# Minibinder design against an Algoriphagus ECF-type sigma factor sensor

The target was the sensor of an ECF-type sigma factor from Algoriphagus.

Target sequence: MKKLLLSAFILFAVGFGNAFAQTVDEEIKLVQEAFGKDKKTLIESYMNLSPEKAASFWPIYEEFEAERKVIGKERIMIINEYIEKFTHIGDAEADALTTRSLKNDAALNKLYSTYYSKLKKATSAMDAAKFIQVEFYISNTIRNVIQQELPFIGDI

Starting binder: DDDDDVEILSKMIRRVLVFFFRQFVRAFARSLEEDRRRSSSSSSSSQRRSFSNFVSSLQRVMRMILRMLRDYFDEEEMRRIRRMLLEVLLEVLE

Computed backbone of the complex, before any changes:
């Protein structure tokens, strides 16, 4: 059965990926970059900034996004460890992962506060507040979908 | 040897998921471009629905693949495959 299934998936993968010039990891990076561009397009349309304000906004956004990705990478590592240890998690591991997760969320909230201040100075309080609302919408939409896939501690 | 077969198959399943993610990201990009051309005022709520639908589509494809595989693997193997696919979803969205 497994060898038959493997054969079927190989034939299927060959049909889709005849151009194996790229590894799967390289393809994931291309998807990440494309989504990053889509995120910028979405933010641009919501913010509707004047050209002068946009010129000040976008360099600051790029700094924010770079720092957010570092925090996001740590979040991925926390989730991966949770999933790996889920079936055998005890009090010590639950405490360590929860503490680490809360620290990660605190770092993200601090990042939001820092960049709200920078964007307010570069644009206006109204513009900076709108950016934070848009960023929360994007982040909460993603987090909701991911959380739907995570088991609660102690379940199974 | 069986572990090698499962690992090879897992890599192929991962590649299939990434292929669909790429198509959905491209479709979303086209949707955003169309909204920019059409309107200035009414597109905000359309773009919110479009983004939410896009994120949900990634989740649905992942779940569909897992459902298709359920009858071919035991629970431990399915948990391993699910973990691998969820990691791809995390890497794309986070």
């Amino acid at each position: 059965m497994k060898k038959l299934l493997l054969s079927a998936f190989i034939l299927f993968a060959v049909g889709f990926g005849n151009a194996f010039a790229q590894t799967v990891d390289e393809e994931i990076k291309l998807v990440q970059e494309a989504f990053g561009k889509d995120k910028k397009t979405l933010i641009e349309s919501y913010m509707n900034l004047s050209p002068e304000k946009a010129a000040s906004f976008w360099p600051i956004y790029e700094e924010f996004e770079a720092e957010r990705k570092v925090i996001g990478k740590e979040r991925i590592m926390i989730i991966n460890e949770y999933i790996e240890k889920f079936t055998h998690i005890g009090d010590a591991e639950a405490d360590a992962l929860t503490t680490r997760s809360l620290k990660n969320d605190a770092a993200l909230n601090k990042l939001y506060s820092t960049y709200y201040s920078k964007l307010k100075k570069a644009t206006s309080a109204m513009d900076a507040a709108k950016f934070i609302q848009v960023e929360f919408y994007i982040s909460n939409t993603i987090r909701n979908v991911i959380q739907q896939e995570l088991p609660f501690i102690g379940d199974i | 040897d069986d572990d090698d077969d499962v690992e090879i198959l897992s890599k192929m399943i991962r590649r299939v998921l990434v292929f669909f993610f790429r198509q959905f990201v491209r479709a979303f990009a086209r949707s955003l471009e169309e909204d920019r051309r059409r309107s200035s005022s009414s597109s905000s709520s359309s773009q919110r629905r479009s983004f939410s639908n896009f994120v949900s589509s990634l989740q649905r494809v992942m779940r569909m693949i897992l459902r298709m595989l359920r009858d071919y693997f035991d629970e431990e193997e399915m948990r391993r495959i699910r973990r691998m696919l969820l990691e791809v979803l995390l890497e794309v969205l986070e």

All structures and outcomes here were computed, and none was measured in an assay.

## 1. Phe19→Tyr, Phe28→Met, Glu91→Asp

In a word, the prediction for these binder substitutions was worse, and by a wide margin. Phe19 had packed against target Phe16, whereas tyrosine only grazed target Glu27. Met28 lost the phenylalanine's contact with target Asp38. Asp91 kept a backbone hydrogen bond to target Gln32 and added packing on Ile28. The lost aromatic contacts were a plausible cause, though no substitution was tested alone. The starting design remained the baseline.

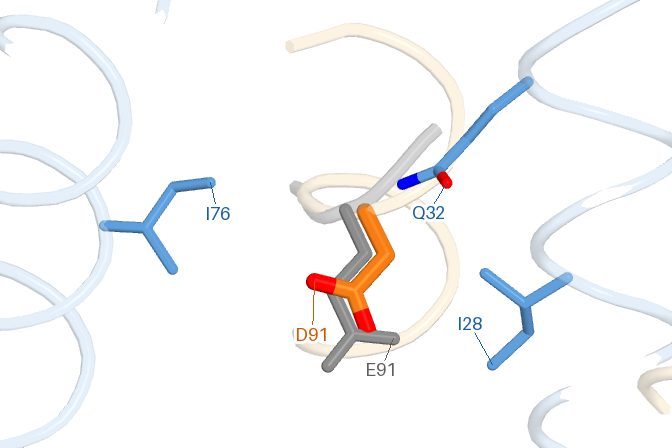
Glu91→Asp near target Ile28, Gln32 and Ile76, with the old side chain gray, the new one orange and target residues blue. Only one of the repeated predictions is pictured each time, with dashes for its possible hydrogen bonds; some don't hold up in repeat predictions, and the text doesn't count them.

## 2. Arg15→Leu

The computed verdict on Arg15→Leu was neutral. Leucine kept the packing on target Phe20 and Val24 but could not form a salt bridge with target Glu27. Binder Arg22 took over that pairing, which may have cushioned the change, while binder Arg14 lost its bridge to target Asp25. The baseline stood.

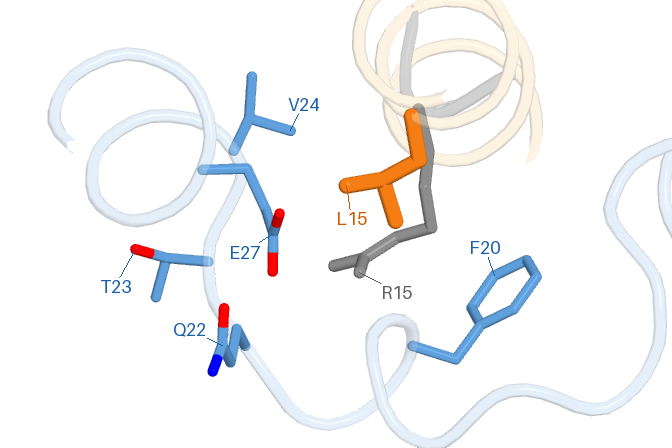
Arg15→Leu beside target Phe20, Val24 and Glu27.

## 3. Leu32→Ile, Arg48→Lys, Glu94→Phe

With these substitutions, predicted binding stayed about the same. Ile32 added target Leu42 to its contacts with Asp38 and Thr41. Lys48, still long and positive, reproduced arginine's contacts with target Tyr46 and Tyr137. At the binder's C-terminus, Phe94 traded a salt bridge with target Arg75 for packing on Arg75 and Ile142. None was carried forward.

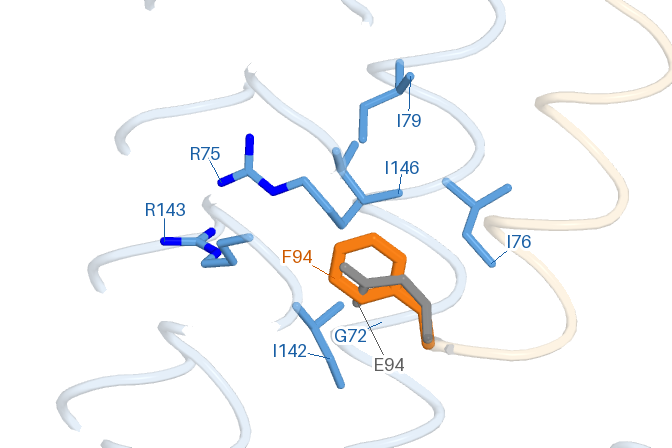
Glu94→Phe among target Arg75, Ile76, Ile142 and Ile146.

## 4. Gln59→Arg

Gln59→Arg could be summed up as neutral in the prediction. Glutamine had packed on target Val145 and hydrogen-bonded to Gln148 and Glu149. Arginine kept all these partners and formed a salt bridge with Glu149. Binder Arg63 already paired with that glutamate, so another positive charge may have had little to add. Gln59 stayed.

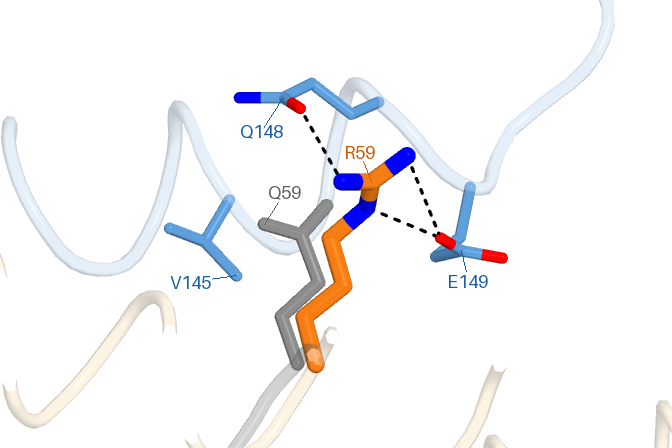
Gln59→Arg beside target Val145, Gln148 and Glu149.

## 5. Phe21→Met, Phe51→Met, Leu89→Tyr

The modelled verdict on this set was a loss. Phe51, on the binder's second helix, had sat among target Phe35, Leu42, Tyr137, Ile138, Thr141 and Ile142. Methionine no longer reached Phe35 or Leu42, suggesting that a broad ring filled this hydrophobic site better than a slender chain. Positions 21 and 89 had little target contact before or after, making position 51 the likeliest, though unconfirmed, cause. The set was dropped.

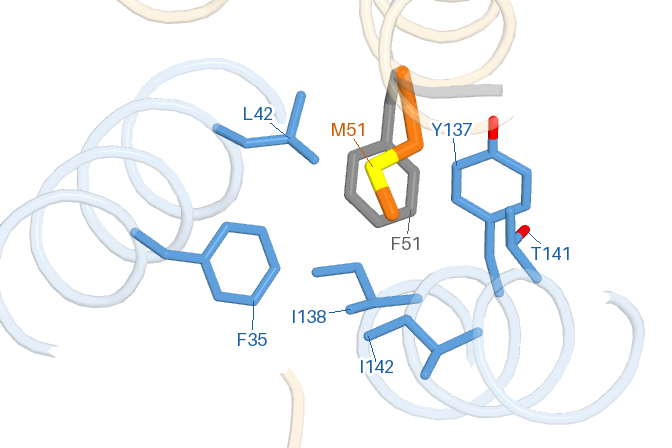
Phe51→Met among target Phe35, Leu42, Tyr137 and Ile142.

## 6. Glu76→Asp

Glu76→Asp left the expected binding essentially unchanged. This position on the binder's third helix made no lasting target contact with either residue, and the shorter side chain kept the same charge. The baseline was retained.

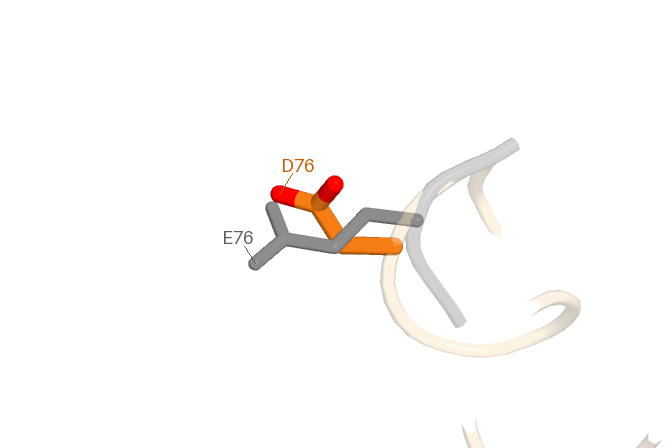
Glu76→Asp, with no target residue close enough to be drawn.

## 7. Asp5→His, Ile8→Leu, Ile13→Leu

One word covered the prediction for this trio: neutral. His5 lost a faint contact with target Lys3, Leu8 left target Leu6, and Leu13 shifted from target Phe9 to Ile10. The start of the binder's first helix seemed to tolerate modest rearrangement against the target's greasy N-terminal helix. The substitutions were not kept.

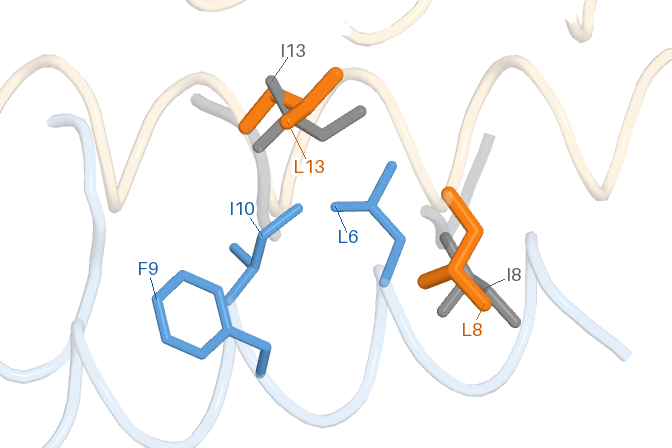
Ile13→Leu and Ile8→Leu near target Leu6, Phe9 and Ile10.

## 8. Gln59→Ile, Arg83→Ala, Glu94→Asp

The computed verdict here was no real change. Ile59 kept target Val145 but gave up the hydrogen bonds to Gln148 and Glu149, and Ala83 lost most of the contact with target Ile83. Asp94 formed its salt bridge with target Arg68 instead of Arg75. Together with round 4, this suggested that polar bonding at position 59 was dispensable. The baseline stood.

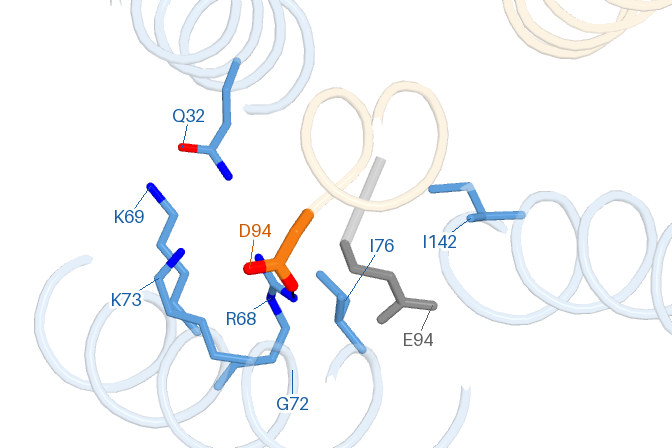
Glu94→Asp near target Arg68, Gly72 and Ile76.

## 9. Leu9→Phe, Ile13→Tyr, Ala29→Ile

Once these substitutions were applied, predicted binding weakened sharply. Leu9 had packed on target Leu5, Leu6 and Phe9, but phenylalanine met the polar Lys3 and Ser7 instead. Tyr13 moved from target Phe9 to Leu6 and Ile10, and Ile29 packed on target Asp38, which alanine had only brushed. All were larger than the residues they replaced, so crowding may have disturbed the fit. The set was discarded.

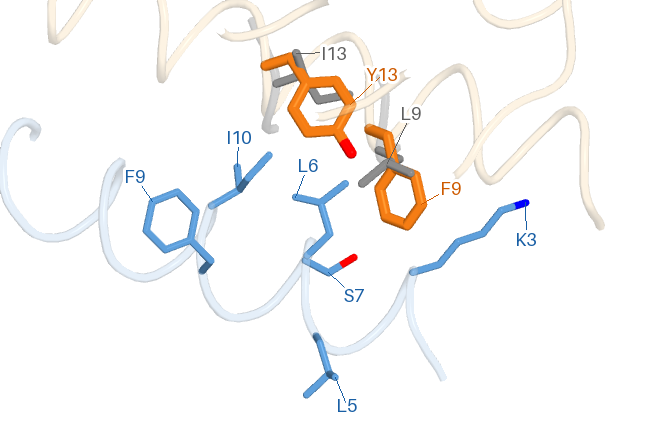
Leu9→Phe and Ile13→Tyr near target Lys3, Leu6, Ser7, Phe9 and Ile10.

## 10. Arg63→Asn, Tyr72→Ala, Leu86→Ala

Put briefly, the prediction for this set was much worse. Asn63 lost the salt bridge to target Glu149, Ala72 kept target Leu5 but lost Met1, and Ala86 hardly reached target Ile83 and Glu149. Binder Gln59 also lost its hydrogen bond to Glu149. Stripping several contacts from that glutamate may have been costly, but the effect could not be separated from losing the tyrosine ring. The baseline was unchanged.

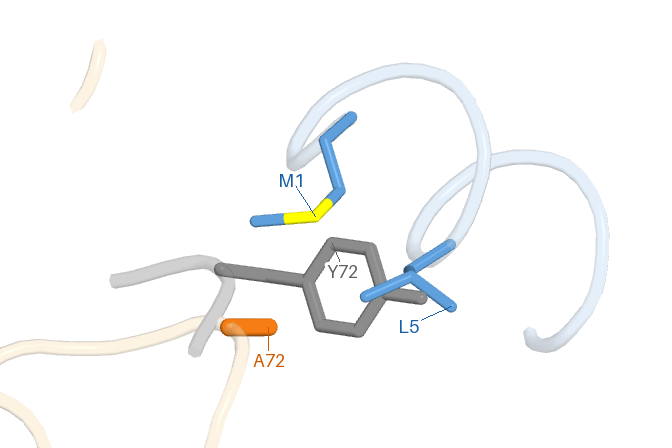
Tyr72→Ala beside target Met1 and Leu5.

## 11. Arg48→Leu

The predicted verdict on Arg48→Leu was a gain. Arginine, on the binder's second helix, had packed on target Tyr46 and Tyr137 and made backbone hydrogen bonds with them. Leucine lost those bonds, kept the packing and added target Leu42, while binder Ser52 gained a hydrogen bond to Tyr137. This aromatic, hydrophobic patch probably suited a compact nonpolar residue better than a long cation, consistent with lysine bringing no gain in round 3. The variant became the baseline.

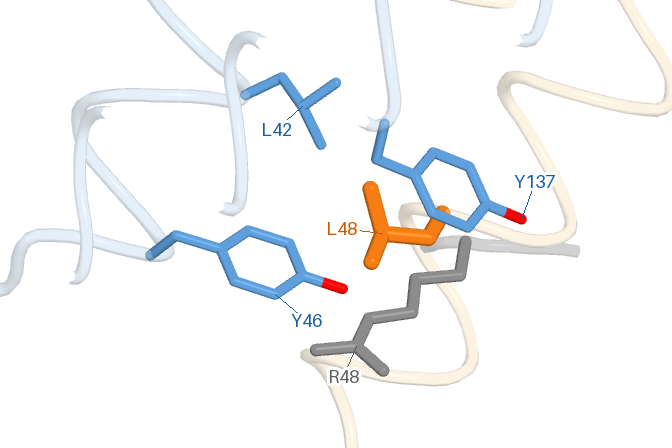
Arg48→Leu against target Leu42, Tyr46 and Tyr137.

## 12. Arg22→Lys, Gln47→Glu, Glu87→Arg

With these substitutions, modelled binding held roughly level with the new baseline. Lys22 packed on target Val31 as arginine had. Glu47 loosened the contact with target Leu42, while Arg87 packed on target Asn80 and formed a salt bridge with Glu84. Small gains and losses may have cancelled, and none of the substitutions was kept.

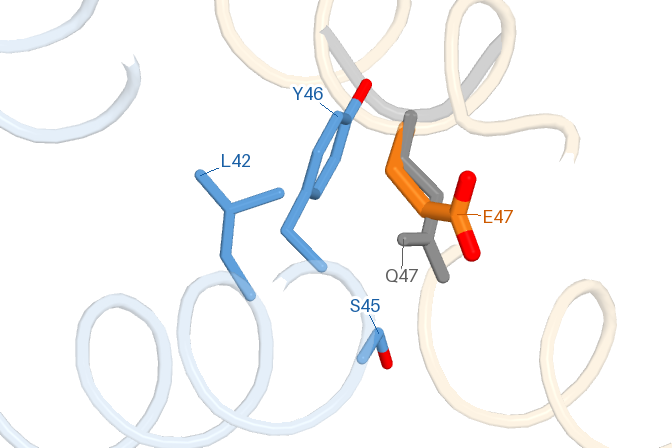
Gln47→Glu near target Leu42, Ser45 and Tyr46.

## 13. Phe21→His, Ala29→Ile, Arg83→Asn

The short summary of this prediction was far worse. His21 lost a faint contact with target Val31, Ile29 grazed target Ala34 and Asp38, and Asn83 still packed on target Ile83. Elsewhere, binder Val88 left target Ile28, and binder Glu94 lost its backbone hydrogen bond to target Arg68. These modest changes did not explain so large a drop. Ala29→Ile had also featured in round 9, and Phe21 had been replaced in round 5, so both positions were suspects. The baseline stood.

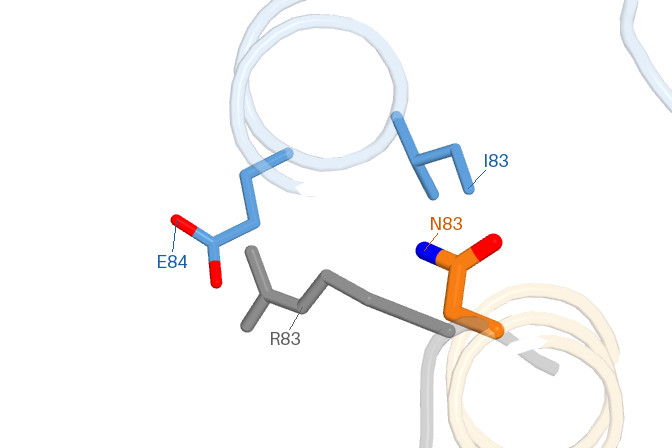
Arg83→Asn beside target Ile83 and Glu84.

## 14. Gln47→Leu, Leu90→Met, Glu91→Arg

The computed verdict on this trio was an improvement. Leu47 extended its packing from target Leu42 to Ser45 and Tyr46, next to binder Leu48. Met90 kept leucine's contacts with target Ile76, Ile79 and Ile146. Arg91 retained the backbone hydrogen bond to target Gln32, and added packing on Ile28 and a salt bridge with Asp25. Wider nonpolar coverage and a charge matched to an acidic surface were both plausible reasons, but neither was isolated. All three substitutions entered the baseline.

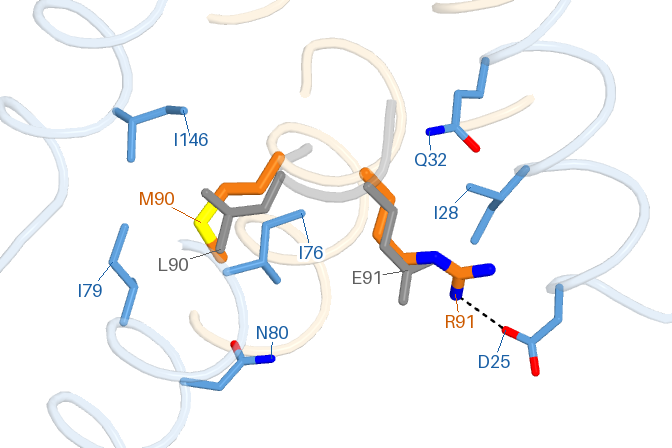
Leu90→Met and Glu91→Arg near target Asp25, Ile28, Gln32, Ile76, Ile79 and Ile146.

## 15. Glu94→Tyr

Applying Glu94→Tyr left predicted binding about where it was. Tyrosine gave up the salt bridge with target Arg75 but spread across Gly72, Arg75, Ile76, Ile142 and Ile146. The backbone hydrogen bond to target Arg68 survived, as it had with phenylalanine and aspartate, suggesting that side-chain identity mattered little at this terminus. Glu94 stayed.

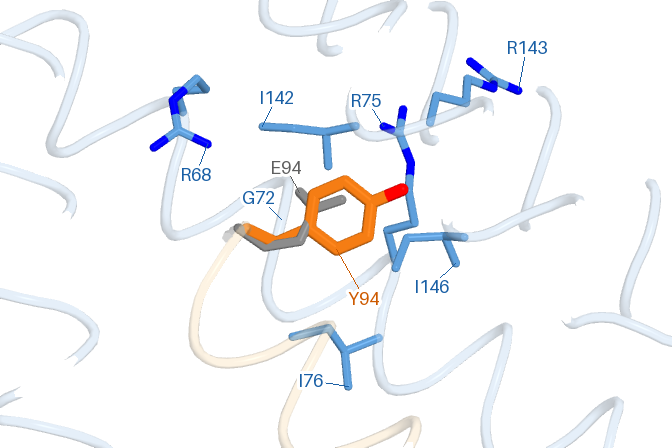
Glu94→Tyr among target Arg68, Arg75, Ile76, Ile142 and Ile146.

## 16. Leu93→Tyr

In a word, Leu93→Tyr was predicted to be worse. Leucine had packed on target Phe35 and Ile142. Tyrosine kept both, reached Arg68, Ile138 and Ser139, and hydrogen-bonded to Glu135. However, binder Val25 lost target Phe35, binder Leu47 lost target Tyr46, and binder Glu94 lost its backbone bond to target Arg68. The larger ring may have gained its contacts by displacing others. Leu93 was retained.

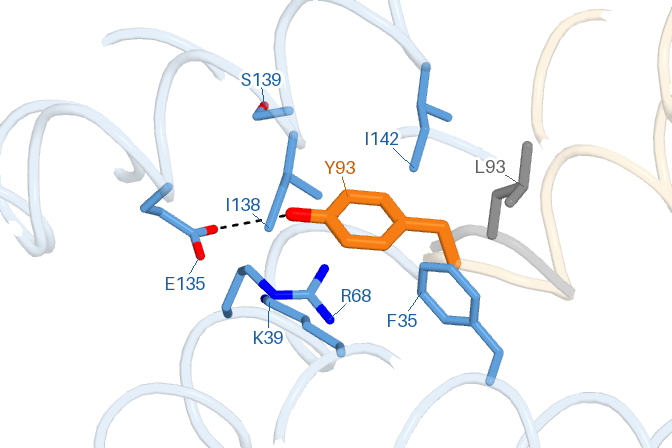
Leu93→Tyr among target Phe35, Arg68, Glu135, Ile138 and Ile142.

## What the predictions favored

The best design was the baseline from round 14, carrying Gln47→Leu, Arg48→Leu, Leu90→Met and Glu91→Arg. It had a confidently modelled interface and was predicted to bind better than the start.

Final binder: DDDDDVEILSKMIRRVLVFFFRQFVRAFARSLEEDRRRSSSSSSSSLLRSFSNFVSSLQRVMRMILRMLRDYFDEEEMRRIRRMLLEVLMRVLE

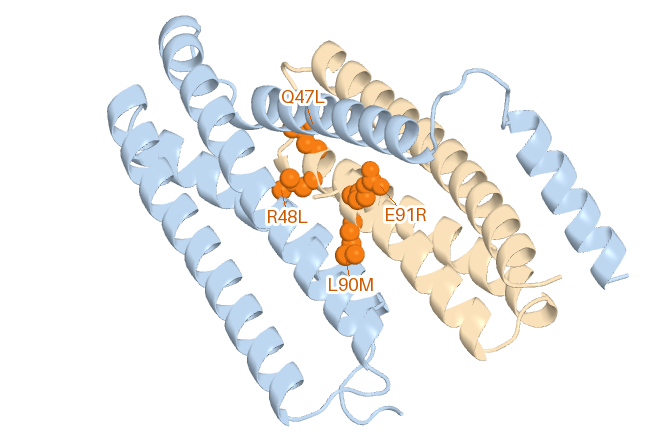
The final complex, with the target pale blue, the binder pale orange and side chains that differ from the start shown as orange spheres.

The predictions favored well-fitted hydrophobic residues at the center of the interface. These were binder Phe51 and Leu93 against target Phe35 and Ile142, and leucines at binder positions 47 and 48 by target Leu42, Tyr46 and Tyr137. Methionine or leucine at binder position 90 covered target Ile76, Ile79 and Ile146. Around these sat positive charges facing acids, with binder Arg91 at target Asp25 and binder Arg63 at target Glu149. Only Leu48 and Leu93 were supported by single substitutions.

Binder positions 15, 59, 76 and 94 tolerated the changes tried, and extra contacts there brought no predicted gain. The models disfavored tyrosine at position 93. On weaker evidence from combined substitutions, they also argued against replacing binder Phe19, Phe21, Phe28 or Phe51, adding bulk at positions 9, 13 and 29, and trimming Arg63, Tyr72 and Leu86.